# Designing an antibody Fv against a DUF3024 protein

A tryptophan ends the chain of the target, a DUF3024 domain-containing protein from Actinomycetes, and both chains of the starting antibody Fv touched it. All structures and binding effects described here were predicted by computation, not measured.

Target sequence: MAAVSTPEIHVRRIASYCAGRVPNHLRDQVQVVHNVRGSAVTIIETRPPWDGSDGEWTRRPIAQLRYDRRRWRLWWPDRRNRWHAVDAPAAHSPDPLLEILDDPTRAPFW

Starting design: VH: DVQLVESGGGLVQPGGSRKLSCSASGFGLSGFTSHWVRQAPEKGLEWVAYISRIGGAKYYADTVKGRFTISRDDPKNTLFLQMTSLRSEDTAMYYCVRLSFPSTGLWFFFWGQGTTLTVSS VL: DIVMTQATSSVPVTPGESVSISCRSSKSLLNPDAPPDIYWFLQRPGQSPQLLIYRVSNRASGVPDRFSGSGSGTAFTLTISRLEAEDVGVYYCMQFHSYPLTFGAGTKLELK

A model of the two together, with the target as the first chain:
Amino acid sequence: MAAVSTPEIHVRRIASYCAGRVPNHLRDQVQVVHNVRGSAVTIIETRPPWDGSDGEWTRRPIAQLRYDRRRWRLWWPDRRNRWHAVDAPAAHSPDPLLEILDDPTRAPFW
Amino acid sequence: DVQLVESGGGLVQPGGSRKLSCSASGFGLSGFTSHWVRQAPEKGLEWVAYISRIGGAKYYADTVKGRFTISRDDPKNTLFLQMTSLRSEDTAMYYCVRLSFPSTGLWFFFWGQGTTLTVSS
Amino acid sequence: DIVMTQATSSVPVTPGESVSISCRSSKSLLNPDAPPDIYWFLQRPGQSPQLLIYRVSNRASGVPDRFSGSGSGTAFTLTISRLEAEDVGVYYCMQFHSYPLTFGAGTKLELK
């Protein structure tokens, strides 16, 4: 595994999660994408322009997974896009944190 | 449109076992979280079990913990509830419930028609 | 476990009136930066439940605007304005704040 800032296998898992979140028939209304910057992967909700134009889609951060010392931790953005740590254990892989995003009891993200 | 169809109910003796199934059809719901909810005759709703979209997280009501197992078969778009050590108190209509919230403001709850389990001697 | 209490089990109603249904939780349902995870379902006679309101006040798709929800913390209300005969049935509140997920015992609306 290429172990620079973030393991490529883990980043691909997060990308697959994002790509699979929105059913195909809704992808003209909303998409979920990821952005890798350094040791962080940000999950982003995008929507077409409000006026129906072919302009750039809006981007709203949903969550961020941060990799440090072979562990992932989950962060959430408040309304001012300030990042706060989620109260959850660090994980060896993304899946335990992605389960939090899918958990309706933990859903400040969506 | 999404349709959820439960099956596998019927009459079972106490201490017996039964596996309920829920088949789903319709676009856009293959990746949602899944639940079983039951309703005893002339009573309210009781949540029974949950399985996450990824399938790694499962939670159960205390009344069924250790006896019931939720699972899914994603290629068949089918949810299961394996029940063992059945008691008369497990007699109920069992509903399959699927929840999808792909994004903010897009929340979908789908309920099946239910399948009746009767646990009686 | 969070207990959801619907103190009123039955309310006789007349079409055209406004009706409110209350639900209280045994524990605060506050979320950081999000509405409480309280949901309202209607079960009409002989039918499966259907979602009316999610996260306190958001109407589910296809739900008429005569249904509205409000509340905070531990006290929540579903309000039906200009009630119609098809609105009869049992109304359940439910919390998605923590496992086990729990429902109120239900409040039945029935025609006078």

Antibody residues carry H: or L: for the heavy or light chain and are numbered sequentially along each. Unprefixed residues belong to the target.

Initially, CDR-H2 lay against helical residues Tyr17, Leu98, Glu99 and Asp102. CDR-H3 stretched from Arg21 to the strand residues Glu45, Arg47 and Arg60 and the terminal Trp110. The light chain met Arg79 and the C-terminal loop. Each trial modified the best design so far and was compared with it.

## Trial 1: H:F101G + H:P102E + H:W107F

These CDR-H3 substitutions were predicted to weaken binding greatly. H:Phe101 had packed against Asp102, Pro104 and Trp110, and H:Pro102 against Val22 and Pro23; both had backbone hydrogen bonds to Arg21. H:Trp107 had no stable contact. The variant could not be placed reliably, perhaps because glycine and glutamate removed nonpolar surface and loosened the loop.

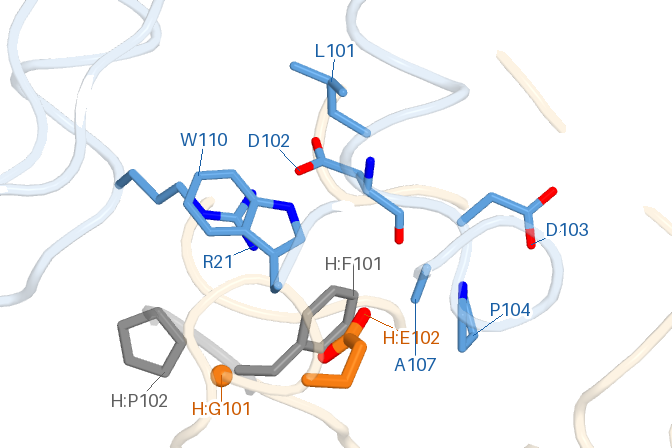
H:F101G and H:P102E overlaid on the earlier pose near Arg21, Pro104 and Trp110, with old side chains gray, new ones orange and target residues blue. Only one of the repeated predictions is pictured each time, with dashes for its possible hydrogen bonds; the text follows the consensus of the predictions, so the two can differ.

## Trial 2: H:G28K + L:R55S

Predicted affinity was far lower. H:Gly28 in CDR-H1 had made no lasting contact, whereas L:Arg55 in CDR-L2 had hydrogen-bonded to the Trp110 backbone. Serine is probably too short for that bond, although no dependable pose emerged to check this.

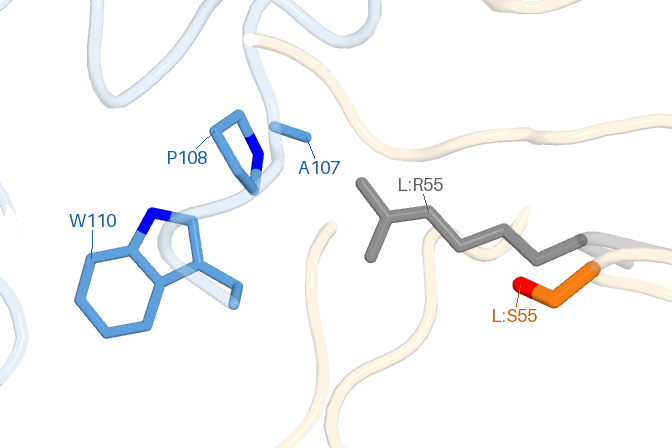
L:R55S overlaid on the earlier pose near Pro108 and Trp110.

## Trial 3: H:I54A + H:G56Q + L:D37Y

This variant was a much poorer predicted binder. In CDR-H2, H:Ile54 had covered Tyr17, Leu98 and Glu99, and the H:Gly56 backbone had bonded to Glu99. L:Asp37 had only grazed Pro104. The new binding mode was uncertain, but alanine offers less packing surface and glutamine may have strained the turn.

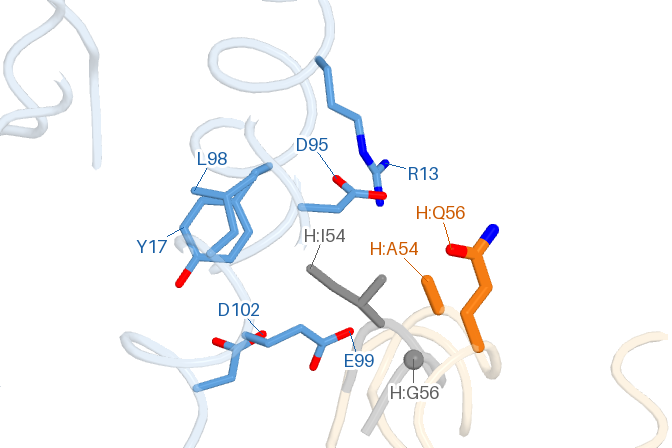
H:I54A and H:G56Q overlaid on the earlier pose near Tyr17, Leu98 and Glu99.

## Trial 4: H:I54F + H:A57Y + L:N31R

The combination was predicted to strengthen binding greatly and became the best design so far. H:Phe54 kept isoleucine's contacts with Tyr17 and Glu99 and reached Arg13 and Asp95 in place of Leu98. Where H:Ala57 had brushed Glu99, tyrosine packed against Pro96, Glu99 and Ile100 and hydrogen-bonded to the Pro96 backbone. In CDR-L1, L:Arg31 bonded to the Pro104 backbone, where asparagine had made no stable contact.

The backbones of H:Arg53, H:Phe54 and H:Gly55 also gained hydrogen bonds to Glu99, while H:Ser103 lost its bond to Arg47. The broad rings plausibly seated CDR-H2 more closely on the helix, though this trial could not apportion credit.

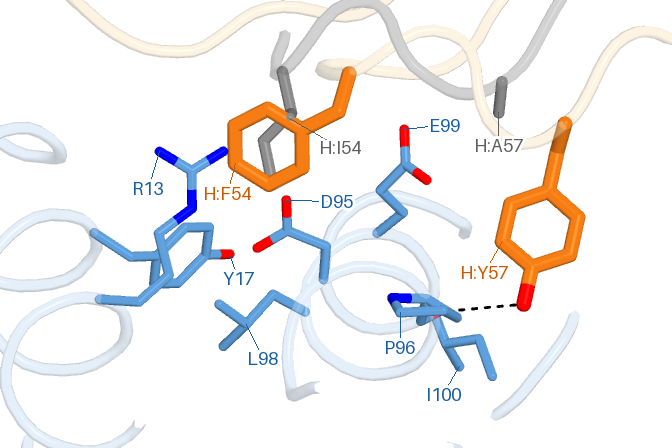
H:I54F and H:A57Y beside Arg13, Tyr17, Pro96 and Glu99.

## Trial 5: H:L106Y + L:D33Y

This pair was predicted to be damaging. H:Leu106 in CDR-H3 had skimmed Leu26 and Val30, and tyrosine merely skimmed Val30 and Arg47. L:Asp33 in CDR-L1 had lain against Trp76, Asp78 and Arg79, forming a salt bridge with the arginine; its replacement packed against Phe109 instead. Losing the bridge may have outweighed any relief from repulsion by Asp78.

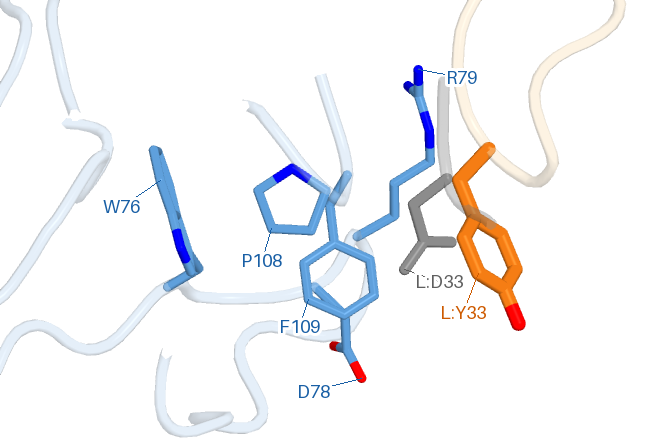
L:D33Y near Trp76, Asp78, Arg79 and Phe109.

## Trial 6: H:S52Y + L:D37W

Predicted affinity fell sharply. H:Ser52 in CDR-H2 had both touched and hydrogen-bonded to Glu99, while L:Asp37 sat at the edge of Pro104. Large rings could have crowded either position, but no convincing complex was obtained.

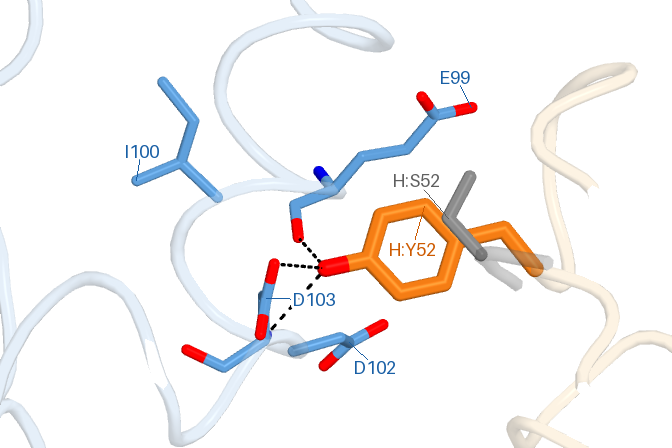
H:S52Y near Glu99, Ile100 and Asp102.

## Trial 7: H:F54L + H:S103N

The result was a far poorer predicted binder. H:Leu54 retained Asp95 and Glu99 but lacked the ring's reach to Arg13 and Tyr17. H:Ser103 had fitted against Val30 and Glu45, whereas asparagine made only glancing contacts with Glu45, Arg47 and Trp110. Neighboring H:Pro102 lost its hold on Arg21, Val22 and Pro23, so either loop could have been responsible.

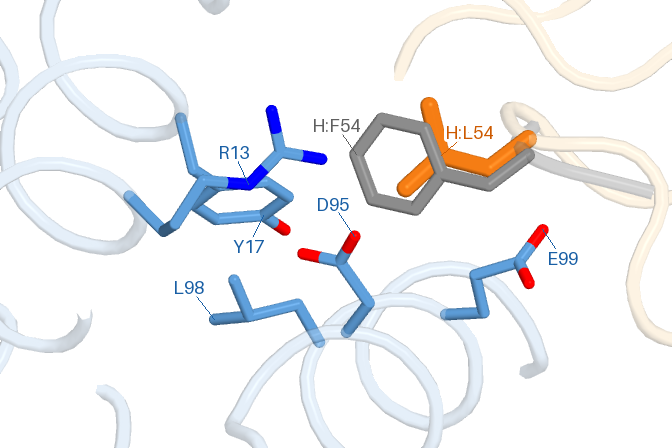
H:F54L beside Arg13, Tyr17, Asp95 and Glu99.

## Trial 8: H:F54G + H:F101P + H:P102G

Binding was predicted to weaken substantially. H:Gly54 kept only a faint contact with Glu99. H:Pro101 preserved the Arg21 backbone bond and Asp102 packing but lost Trp110, and H:Gly102 gave up Val22, Pro23 and its own bond to Arg21. The antibody shifted on the target, consistent with removing nonpolar support from two loops at once.

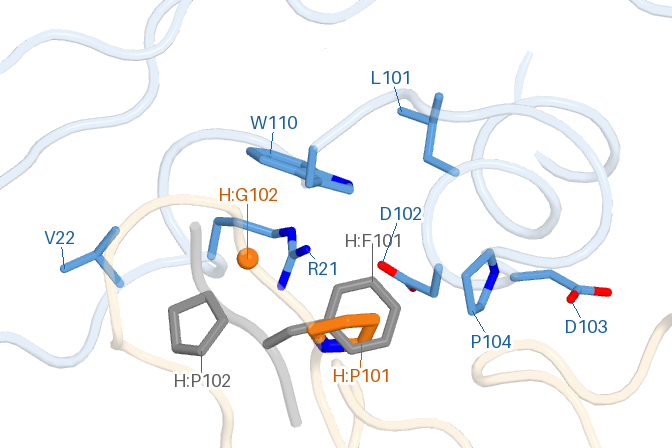
H:F101P and H:P102G near Arg21, Val22, Asp102 and Trp110.

## Trial 9: H:G31S + H:F54Y + L:Y99M

These substitutions were predicted to be very damaging. Neither residue at H:31 made a steady contact. H:Tyr54 hydrogen-bonded to Arg13 and stayed on Glu99 but no longer packed against Tyr17 or Asp95, and H:Tyr57 lost Pro96. In CDR-L3, L:Tyr99 had bonded to Asp103 and packed against it and Thr105; methionine did neither. The new bond to Arg13 apparently could not offset these losses.

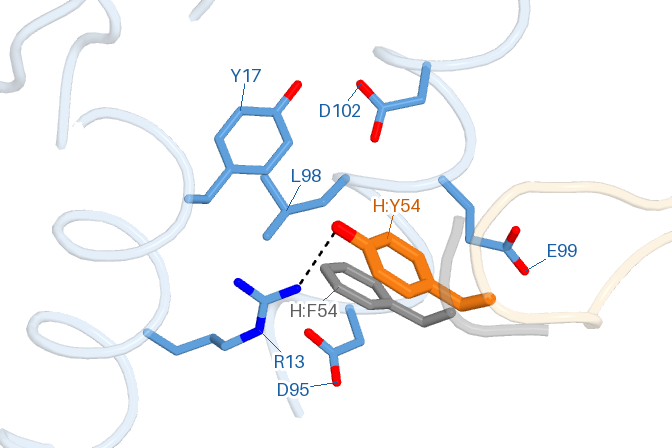
H:F54Y beside Arg13, Tyr17, Asp95 and Glu99.

## Trial 10: H:G31L + L:R55S + L:S98D

Predicted affinity was much lower. H:Gly31 had no persistent partner and L:Ser98 only brushed Thr105, leaving the bond from L:Arg55 to Trp110 as the one substantial contact at these positions. As in trial 2, the variant had no trustworthy pose. The repetition cast suspicion on L:R55S, though it was never tested alone.

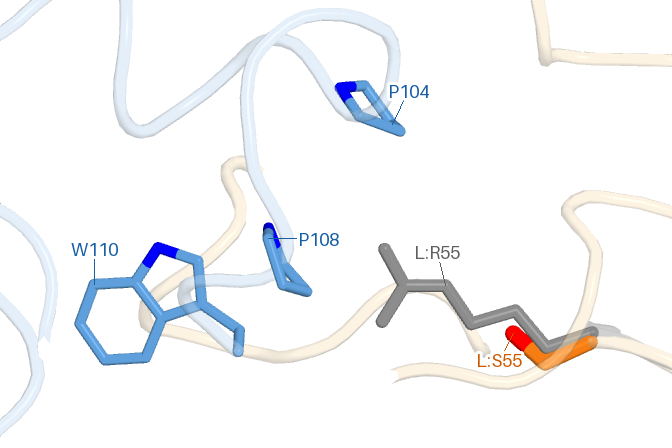
L:R55S overlaid on the earlier pose near Pro104, Pro108 and Trp110.

## Trial 11: H:P102R + H:S103R + L:H97K

Adding these basic residues was predicted to weaken binding severely. H:Arg102 traded proline's contacts with Arg21, Val22 and Pro23 for a salt bridge to Glu45, close to Arg47. H:Arg103 left Val30 and Glu45 for packing and a backbone bond with Trp110, close to Arg60. L:Lys97, like histidine, hardly met Thr105. Glu45 has arginine neighbors, so repulsion and lost packing probably outweighed the new bridge.

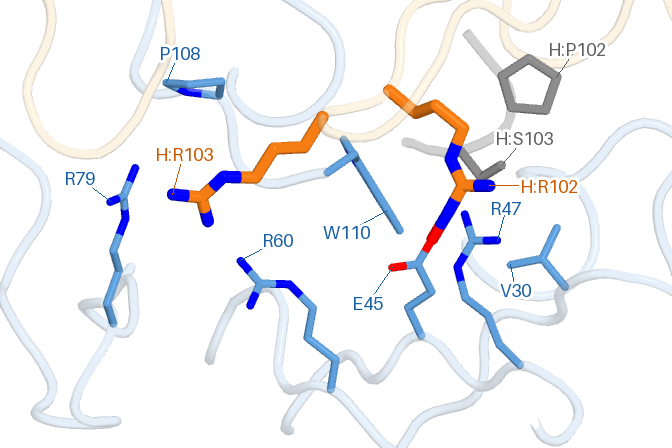
H:P102R and H:S103R near Glu45, Arg47, Arg60 and Trp110, with the old binder overlaid on the new pose.

## Trial 12: H:F54I + H:Y57A

Restoring the two starting residues gave a much poorer predicted binder. H:Ile54 packed against Asp95, Leu98 and Glu99 but missed Arg13 and Tyr17. H:Ala57 made a backbone bond to Glu99 but lost Pro96 and Ile100. The backbone bonds from H:Arg53, H:Ile54 and H:Gly55 to Glu99 were absent, as was the L:Arg31 bond to Pro104. Since L:Arg31 itself remained, this comparison supported the aromatic pair without separating its members.

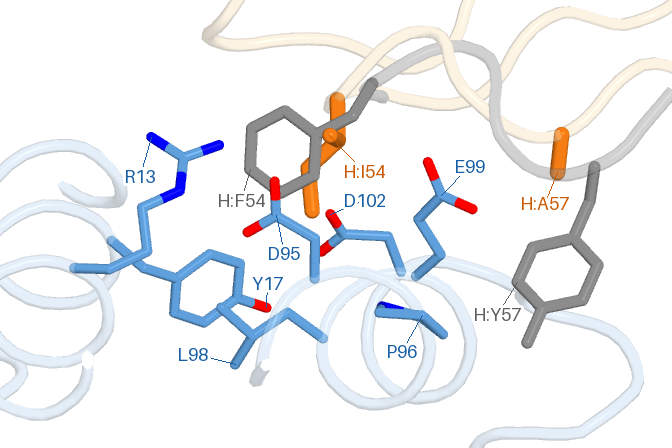
H:F54I and H:Y57A beside Arg13, Tyr17, Pro96 and Glu99.

## Trial 13: H:G28N + H:P102Y

This pair was predicted to be tolerated, with essentially unchanged affinity, and was not carried forward. H:Asn28 lost glycine's marginal contact with Pro23. H:Tyr102 kept the Arg21 backbone bond and Pro23 packing, exchanging Val22 for Leu26. Proline was therefore not essential here; another ring could apparently cover the same nonpolar patch.

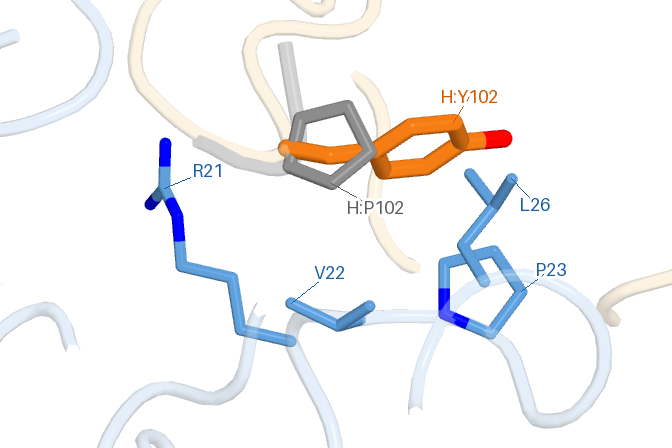
H:P102Y beside Arg21, Val22, Pro23 and Leu26.

## Trial 14: H:L106F + L:F96Y

These substitutions were predicted to be advantageous, and the variant became the best design so far. H:Phe106 packed against Leu26, Gln29 and Val30, a patch leucine had scarcely reached. In CDR-L3, L:Tyr96 covered Pro104 and Thr105 just as phenylalanine had. Backbone bonds from H:Arg53 to Glu99 and H:Thr104 to Arg47 were lost.

The added packing suggested H:Phe106 as the main contributor, but it was not isolated. Tyrosine had not packed there in trial 5, so an aromatic ring alone may not suffice.

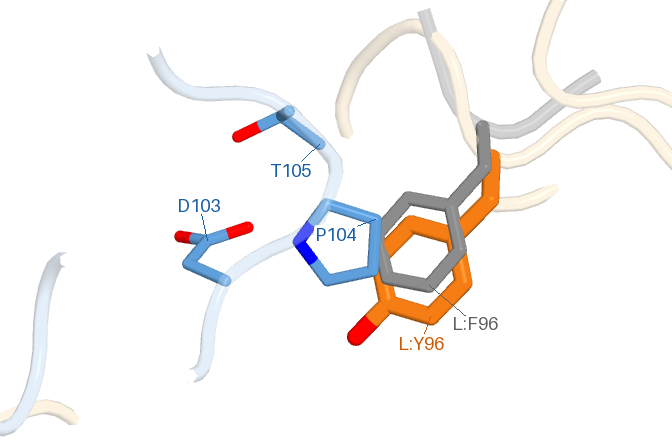
L:F96Y beside Asp103, Pro104 and Thr105.

## Trial 15: L:D33Y + L:S98E

Predicted affinity was lower. L:Tyr33 spread across Trp76, Asp78, Arg79 and Phe109 but forfeited aspartate's salt bridge and backbone bond to Arg79. L:Glu98, like serine, only grazed Thr105. CDR-H3 also lost contacts with Val30, Glu45 and Pro104. Together with trial 5, this suggested that charge pairing at L:33 was worth more than broader packing.

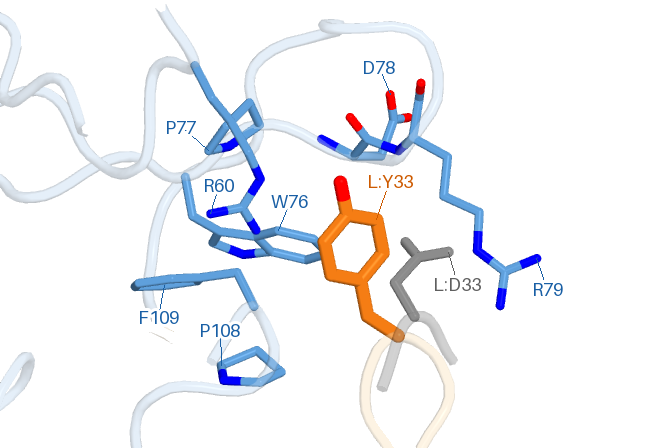
L:D33Y beside Trp76, Asp78, Arg79 and Phe109.

## The final design

The best design overall came from trial 14 and carried H:I54F + H:A57Y + H:L106F + L:N31R + L:F96Y. Its predicted affinity was far higher than that of the starting design, and its interface was modelled with confidence.

Final sequence: VH: DVQLVESGGGLVQPGGSRKLSCSASGFGLSGFTSHWVRQAPEKGLEWVAYISRFGGYKYYADTVKGRFTISRDDPKNTLFLQMTSLRSEDTAMYYCVRLSFPSTGFWFFFWGQGTTLTVSS VL: DIVMTQATSSVPVTPGESVSISCRSSKSLLRPDAPPDIYWFLQRPGQSPQLLIYRVSNRASGVPDRFSGSGSGTAFTLTISRLEAEDVGVYYCMQYHSYPLTFGAGTKLELK

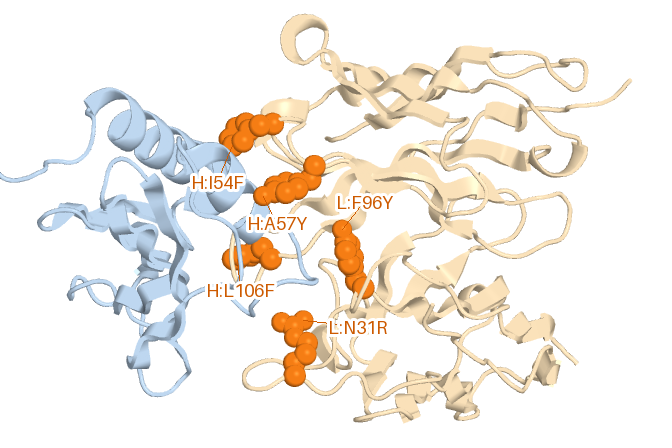
The final complex, with the target pale blue, the antibody pale orange and side chains that differ from the start as orange spheres.

## What this target wants from a binder

On the helix bearing Glu99, the predictions favored phenylalanine at H:54 paired with tyrosine at H:57, with small H:Ser52 and the CDR-H2 backbone hydrogen-bonding to the glutamate. H:Arg53 supplied a salt bridge to Asp102.

In CDR-H3, they favored phenylalanine at H:101 against Trp110, proline or tyrosine at H:102 against Pro23, serine at H:103 by Glu45, and phenylalanine at H:106 against Leu26 and Val30. In the light chain, they favored keeping L:Asp33 for Arg79, L:Arg55 for the Trp110 backbone and L:Tyr99 for Asp103, with a ring at L:96 over Pro104.

The predictions argued against stripping these rings, adding bulk at H:52 or L:37, placing arginines near Arg47 and Arg60, and trading the Arg79 salt bridge for packing. Because every trial combined substitutions, each single-position preference remains an inference.